How does a small helical protein hold on to a surface that is both greasy and charged? On bacterial holo-[acyl-carrier-protein] synthase, the site in question set aromatic and aliphatic side chains right beside lysines, arginines and carboxylates. A binder had to cover the first group without leaving the second buried and unpaired.

The target sequence was: MEIFVGNDIIEVSRIANLIENVKFLHRVFSDAEIEYCEDKANKAQNYAARFAAKEAVFKALSSKLESNYSINWKDISIEKDDNGRPIIVLYNHSEIFDNYRFDVSLSHVSDYAVANVVMYSKN

The starting design, a minibinder of 78 residues, was: SERERLRREVEALLERLAERLKSPDASEREVDQFLAAWFLLRSLQSEDGYALGAAAVEELKRQLGPRSPEALASYRPN

Co-folded model of the target and the binder:
């Protein structure tokens, strides 16, 4: 089993400014993510956590992939399972994503959001 | 060093684009420029490597010129 990691930390304030731009918002976040985050009182923290998670996925992918690929930010969607745990839902490039699984853990405090991603081979 | 100088140039570009994105009339191209600069900056700051898409590399060449070979260190073309 191959295991790769990616992590990221980001200042919430950087994301808070960017998410006010509608073009940025829809370029980076899936419809599911927007629906979830807009319903939260601390929406900037929730968006920042998801942005950090997407960056962590890109970092994990760079550990394995040697070729250029077209993966959109919003194709990496951080959503919730039935127990409310964050999960990564992948909407494109099934060839790459068919060979690997991704797990994520998110944390945020008032000023910062952190994401840790583990990418591992299905076998 | 060239890598550190490039990093500072990319940071300056990113700040300028972030300021542009505060305006409601910022274009989709300016959003793409911001995301490309963001990818490049994170690649320059990362010790682990950071894959850049071909479109991001082409946009950065237009903004930064041909003196960005260090910025392409983590680039993986098709």
């Amino acid at each position: 089993m191959e295991i790769f990691v990616g992590n990221d930390i980001i200042e919430v304030s950087r994301i808070a400014n960017l998410i006010e731009n509608v073009k940025f918002l829809h370029r980076v976040f899936s419809d599911a993510e927007i629906e979830y985050c807009e319903d939260k009182a601390n929406k900037a923290q929730n968006y920042a956590a998801r942005f950090a998670a997407k960056e962590a996925v890109f970092k994990a992918l760079s550990s394995k992939l040697e070729s250029n690929y077209s993966i959109n930010w919003k194709d990496i969607s951080i959503e919730k399972d039935d127990n409310g745990r964050p999960i990564i839902v992948l909407y494109n490039h099934s060839e790459i994503f068919d060979n690997y699984r991704f797990d994520v853990s998110l944390s945020h405090v008032s000023d910062y959001a952190v994401a840790n991603v583990v990418m591992y081979s299905k076998n | 060093s060239e890598r550190e100088r490039l990093r500072r140039e990319v940071e300056a570009l990113l700040e300028r684009l972030a300021e542009r994105l505060k305006s409601p009339d910022a274009s989709e191209r300016e959003v793409d420029q911001f995301l490309a600069a963001w990818f490049l900056l994170r690649s320059l700051q990362s010790e682990d490597g950071y894959a850049l898409g071909a479109a991001a590399v082409e946009e950065l060449k237009r903004q930064l010129g041909p003196r960005s070979p260090e910025a392409l260190a983590s680039y993986r073309p098709n």

Every structure and effect on binding here came from a prediction model, so each is presumably a reasonable guess, but none was measured. Each mutant was built on, and compared with, the best design so far, which I will call the template.

## Phenylalanine 39

We began with F39M, in the binder's second helix, where the phenylalanine lay against the target's F58 and W73. Predicted affinity rose, and this became the template. Methionine kept the contact with F58 but lost the one with W73, so perhaps the rigid ring had been more bulk than this spot comfortably held.

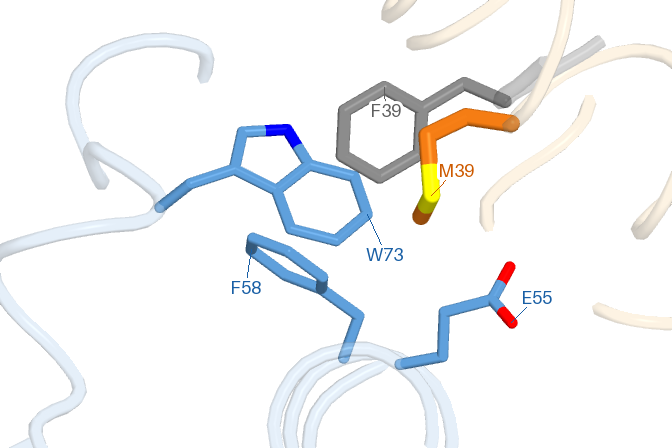
F39M beside the target's E55, F58 and W73, with the old side chain in gray, the new one in orange and target residues in blue. In every panel, a dashed line is a polar contact in that particular model; the text counts only contacts that most of the models share.

## Serine 27

S27D changed a binder loop residue that only grazed the target's K23. Predicted affinity fell. The aspartate also just brushed K23 and formed no salt bridge, and the contacts did not explain the loss.

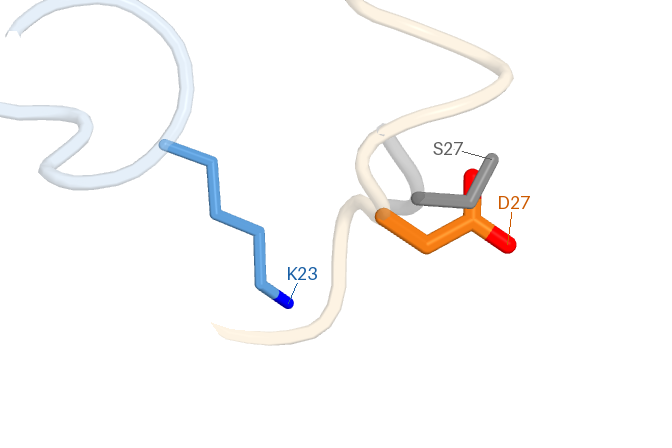
S27D near the target's K23.

## Alanines 26 and 55

Next came A26L+A55R. The binder's A26 made a backbone hydrogen bond to the target's K23, while A55, in the third helix, had no lasting contact. Predicted affinity fell steeply, and the binder could no longer be placed reliably. Either larger side chain might have caused crowding.

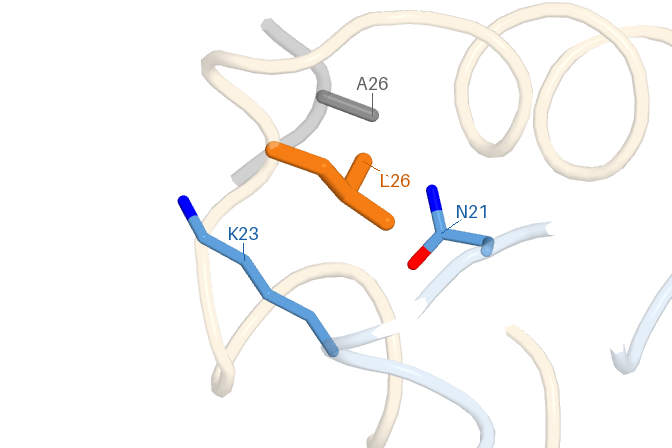
A26L with the target's N21 and K23.

## Arginine 42

R42Q replaced a second-helix arginine that formed salt bridges with the target's D8 and E55 and a hydrogen bond to the backbone of I9, while sitting near the positive K59. Predicted affinity held steady, and the template stayed. Glutamine merely rested against E55. Relief from the repulsion with K59 may have offset the lost bonds.

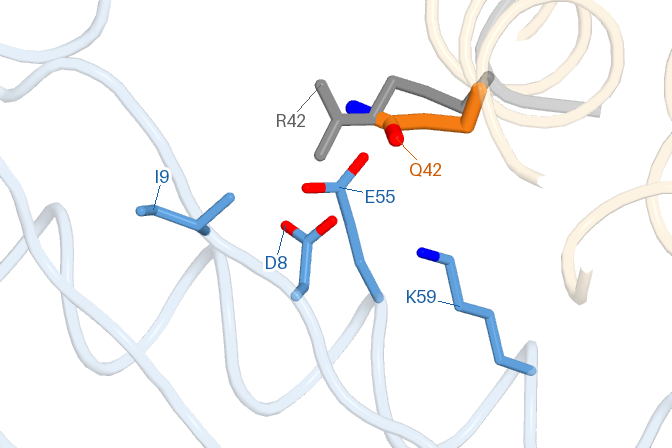
R42Q among the target's D8, I9, E55 and K59.

## Leucine 35

L35F altered a residue in the middle of the second helix that nestled against the target's V28 and W73. The result was a large fall in predicted affinity, with no trustworthy model of the complex. Both side chains are hydrophobic, so the likely problem was shape: a flat ring may not fit where a branched leucine did.

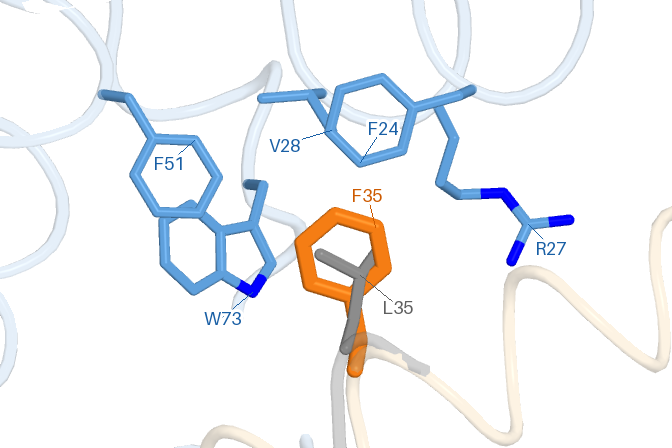
L35F with the target's F24, R27, V28, F51 and W73.

## Methionine 39

M39S shortened the binder's methionine, which touched the target's F58. Predicted affinity was about the same, so methionine was retained. Serine contacted the target's Y69 instead. That so small a residue sufficed suggested the earlier gain owed more to removing the ring than to adding methionine.

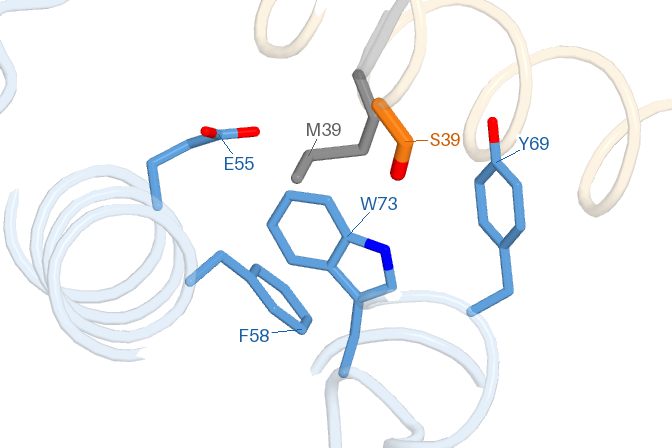
M39S with the target's E55, F58, Y69 and W73.

## Arginine 42 again

R42L returned to the arginine that paired with the target's D8 and E55, bonded to the I9 backbone and neighbored K59. There was no real change in predicted affinity, and arginine remained. Leucine leaned on E55 and K59. With polar and nonpolar replacements both tolerated, the salt bridges apparently brought little net benefit.

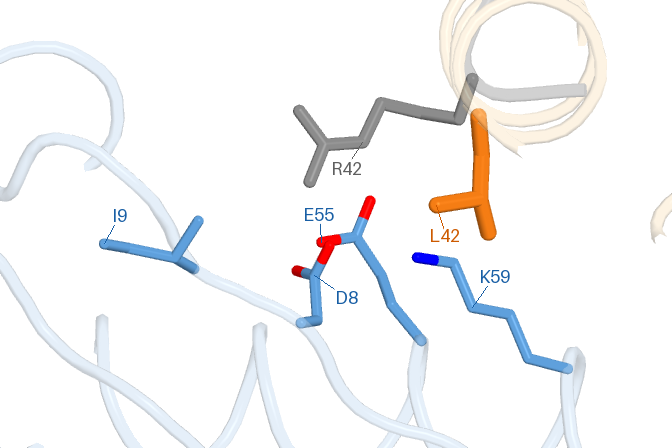
R42L among the target's D8, I9, E55 and K59.

## Valine 31 and tyrosine 50

In V31A+Y50F, the second-helix valine had been tucked against the target's K23, F24 and R27, and the loop tyrosine had lightly touched K59 and S62. Predicted affinity fell sharply, and no dependable binding arrangement emerged. Losing two methyl groups could have left a gap, though the missing hydroxyl might equally have mattered.

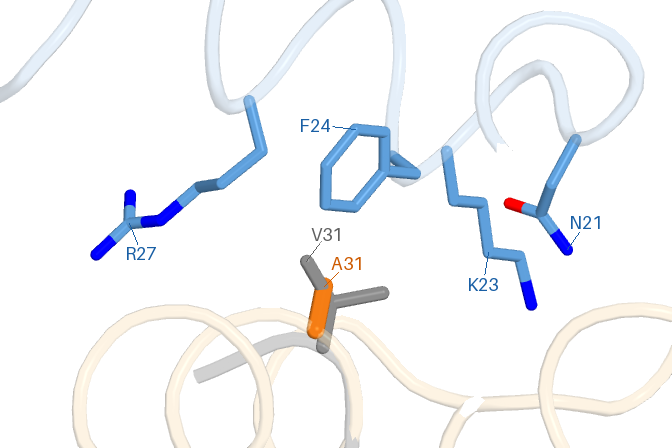
V31A with the target's N21, K23, F24 and R27.

## Leucines 21 and 35

L21V+L35A shrank two binder leucines. L21, in the first helix, touched the target's L18 and made a backbone hydrogen bond to N21, while L35 met V28 and W73. This pair brought a steep fall in predicted affinity and left the binder's position uncertain. Lost hydrophobic contact was a plausible cause, at either site or both.

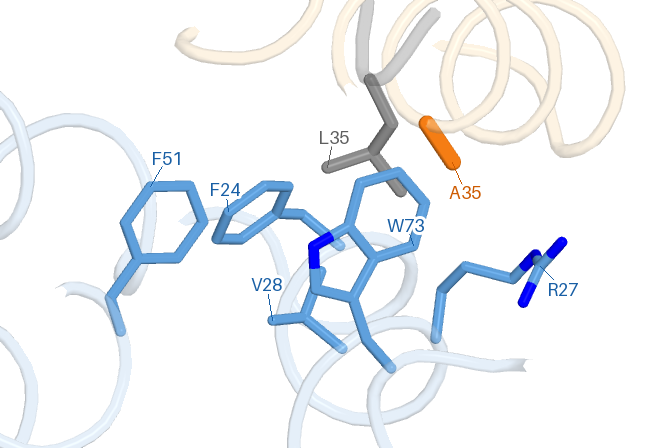
L35A with the target's F24, R27, V28, F51 and W73.

## Valine 31 and leucine 35

V31W+L35Y put aromatic rings on neighboring turns of the second helix, where valine had met the target's K23, F24 and R27, and leucine V28 and W73. Predicted affinity fell far below the template's, with no credible docking. Crowding seemed likely. Since a ring at 35 had been enough to do this before, we learned little about tryptophan at 31.

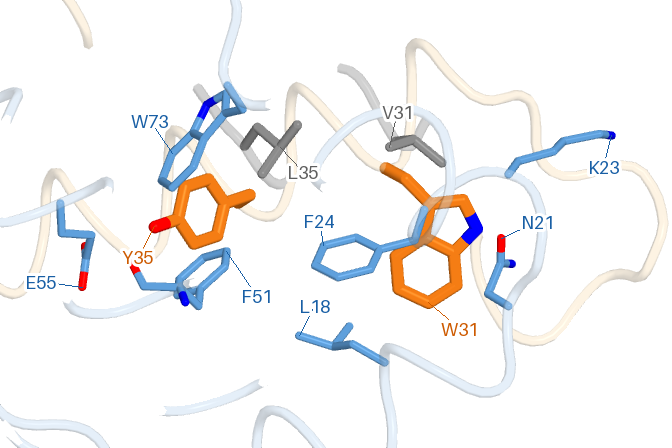
V31W+L35Y overlaid near the target's K23, F24, F51 and W73.

## Leucine 52

L52S changed a residue in the loop after the binder's second helix, which in the template lay on the target's F58 and S62. Predicted affinity fell. Serine made no persistent contact, probably because it was too short and polar to cover F58 as leucine had.

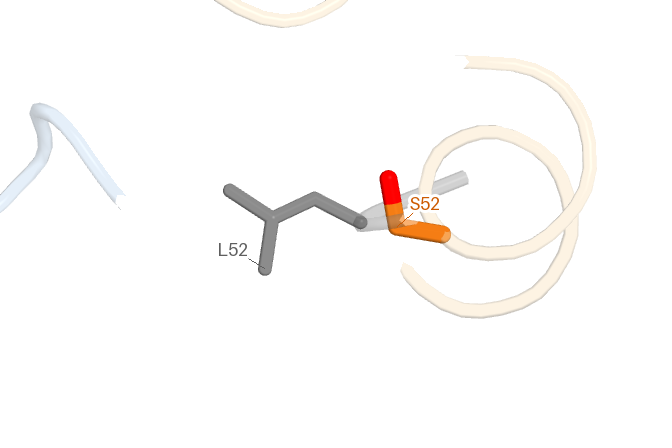
L52S in an overlay of the two binders, with no target residue near enough to be drawn.

## Aspartate 48 and alanine 51

D48N+A51T lay in the same loop. The aspartate had no regular partner, and the alanine skimmed the target's S62. Up went predicted affinity, and both changes entered the template.

The asparagine now grazed the target's K59, the threonine still skimmed S62, and the binder's M39 and A56 gained contacts with the target's Y69. The loop may have settled differently and brought the third helix closer, but neither change could be credited alone.

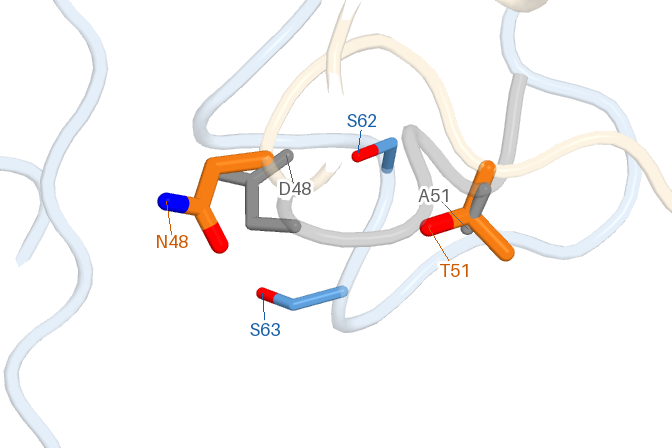
D48N+A51T with the target's S62 and S63.

## Alanine 26 and tryptophan 38

A26Y+W38Q changed the loop alanine whose backbone bonded to the target's K23, along with a second-helix tryptophan that contacted I10, R14, F51 and E55 and hydrogen-bonded to E55. Predicted affinity fell heavily, and the complex became too uncertain to read. Glutamine could hardly replace the indole's broad surface, though the tyrosine may have contributed too.

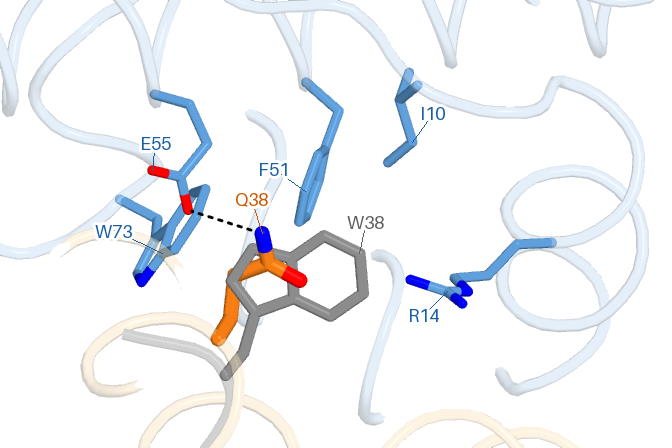
W38Q with the target's I10, R14, F51, E55 and W73.

## Methionine 39 and tyrosine 50

Then came M39P+Y50F. By now the binder's M39 touched the target's F58, Y69 and W73, while Y50 hydrogen-bonded to E55 and lay against F58 and K59. The fall in predicted affinity was large.

Neither new residue kept a stable contact. Elsewhere, the binder's K22 met the target's N17, and its S23 made a backbone hydrogen bond to N21, suggesting a shifted binder. Proline tends to disrupt helices and phenylalanine lacks the bonding hydroxyl, so either could have been responsible.

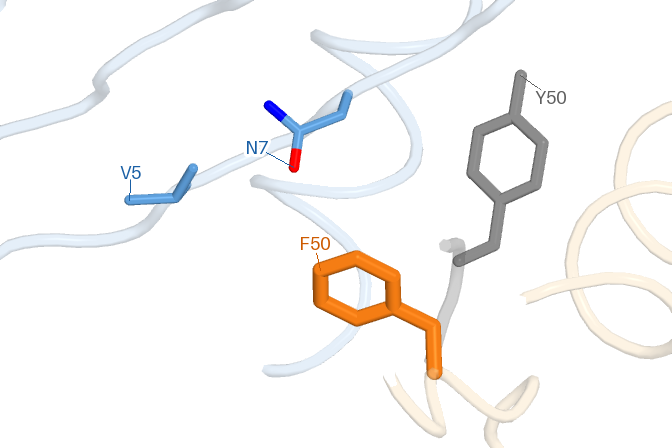
Y50F in an overlay of the two binders, with the target's V5 and N7.

## Leucine 35 again

L35R replaced the leucine that now contacted the target's R27, V28 and W73. Predicted affinity fell a long way, and the model found no convincing placement. Arginine would have brought a positive charge into a hydrophobic patch beside R27. Together with L35F, this suggested that the position needed both leucine's shape and its nonpolar character.

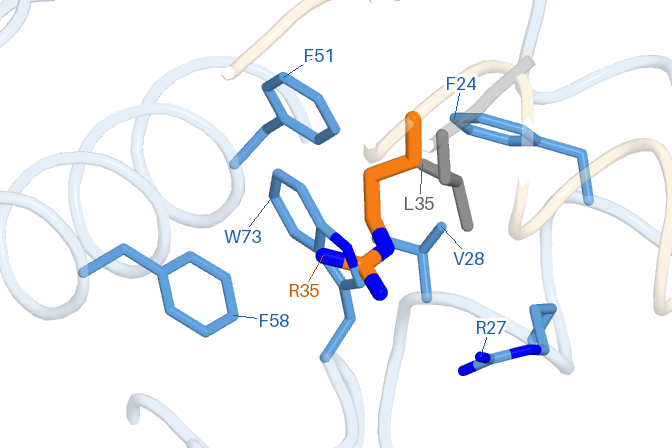
L35R with the target's F24, R27, V28, F51, F58 and W73.

## Alanine 26 and threonine 51

A26V+T51Y enlarged two binder loop residues, one bonded through its backbone to the target's K23, the other lightly touching S62. Predicted affinity was essentially unchanged, and neither change was kept.

Valine preserved the K23 bond. Tyrosine contacted the target's F58, L65, Y69 and I71, bonded backbone to backbone with F58, and hydrogen-bonded to the backbone of Y69. The binder's L35 also reached the target's F24, and its A54 made a backbone bond with S67. However, the binder's M39 and A56 left Y69, and its W38 no longer packed against E55. Gains and losses may simply have cancelled.

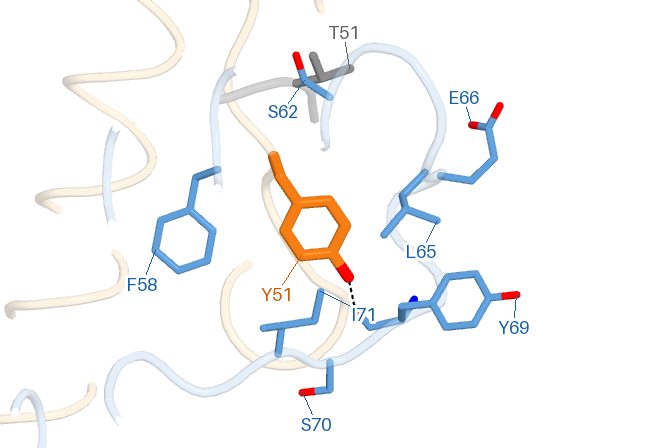
T51Y in an overlay of the two binders, with the target's F58, S62, L65, Y69 and I71.

## Glutamate 28 and leucine 60

E28D+L60K changed a glutamate at the start of the second helix, which rested on the target's K23, and a third-helix leucine lying on Y69. Predicted affinity rose, and this mutant became the template.

The shorter aspartate formed a salt bridge with the target's R27. The lysine only brushed Y69, and the binder's M39 lost its contact there. The new ion pair was an appealing explanation, but the changes were never tested apart.

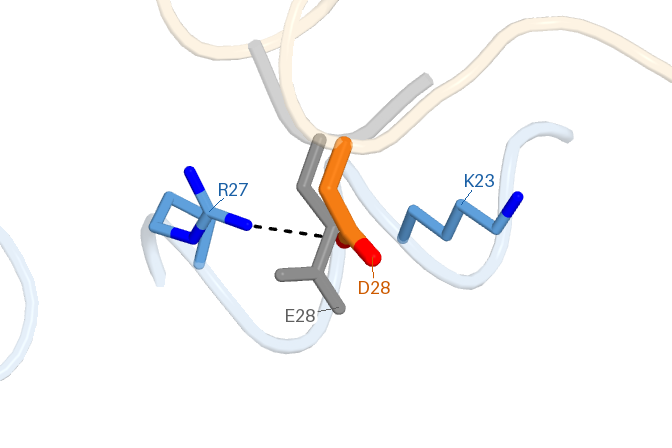
E28D with the target's K23 and R27.

## What the target wants

That last template was the best design overall. It carried E28D+F39M+D48N+A51T+L60K, had a confidently modelled interface, and was far above the start in predicted affinity.

Its sequence was: SERERLRREVEALLERLAERLKSPDASDREVDQFLAAWMLLRSLQSENGYTLGAAAVEEKKRQLGPRSPEALASYRPN

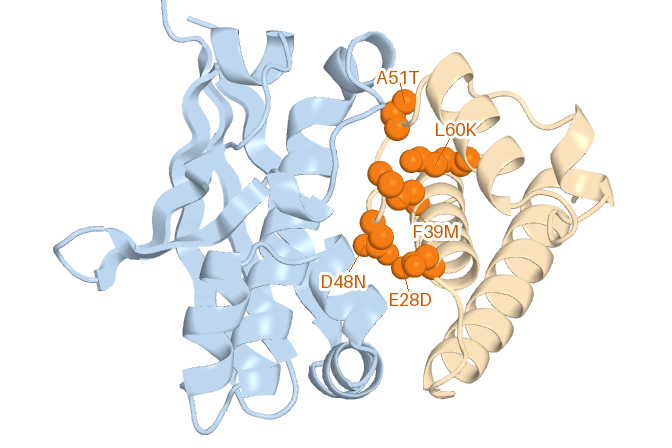
The whole final complex, with the target in pale blue, the binder in pale orange and side chains that differ from the start as orange spheres.

The predictions favored a hydrophobic stripe along the binder's second helix: V31 against the target's K23, F24 and R27, F34 against L18 and F24, L35 against V28 and W73, and W38 against I10, R14, F51 and E55. The evidence was firmest for leucine at 35. V31 and W38 were changed only in pairs, and F34 was never changed.

Around that stripe, the predictions favored a design with aspartates at binder positions 28 and 32 facing the target's R27, and with Y50 bonding to E55, N48 and T51 in the loop, and the third helix resting on Y69. They preferred leucine to serine at 52, and methionine or serine to phenylalanine at 39. Position 42 accepted arginine, glutamine or leucine.

They argued against a ring or a positive charge at binder position 35 and aspartate at 27 and, less certainly, against resizing V31, replacing W38, removing the hydroxyl of Y50 or putting proline at 39. Overall, they favored a close fit in the hydrophobic center over simply adding contacts.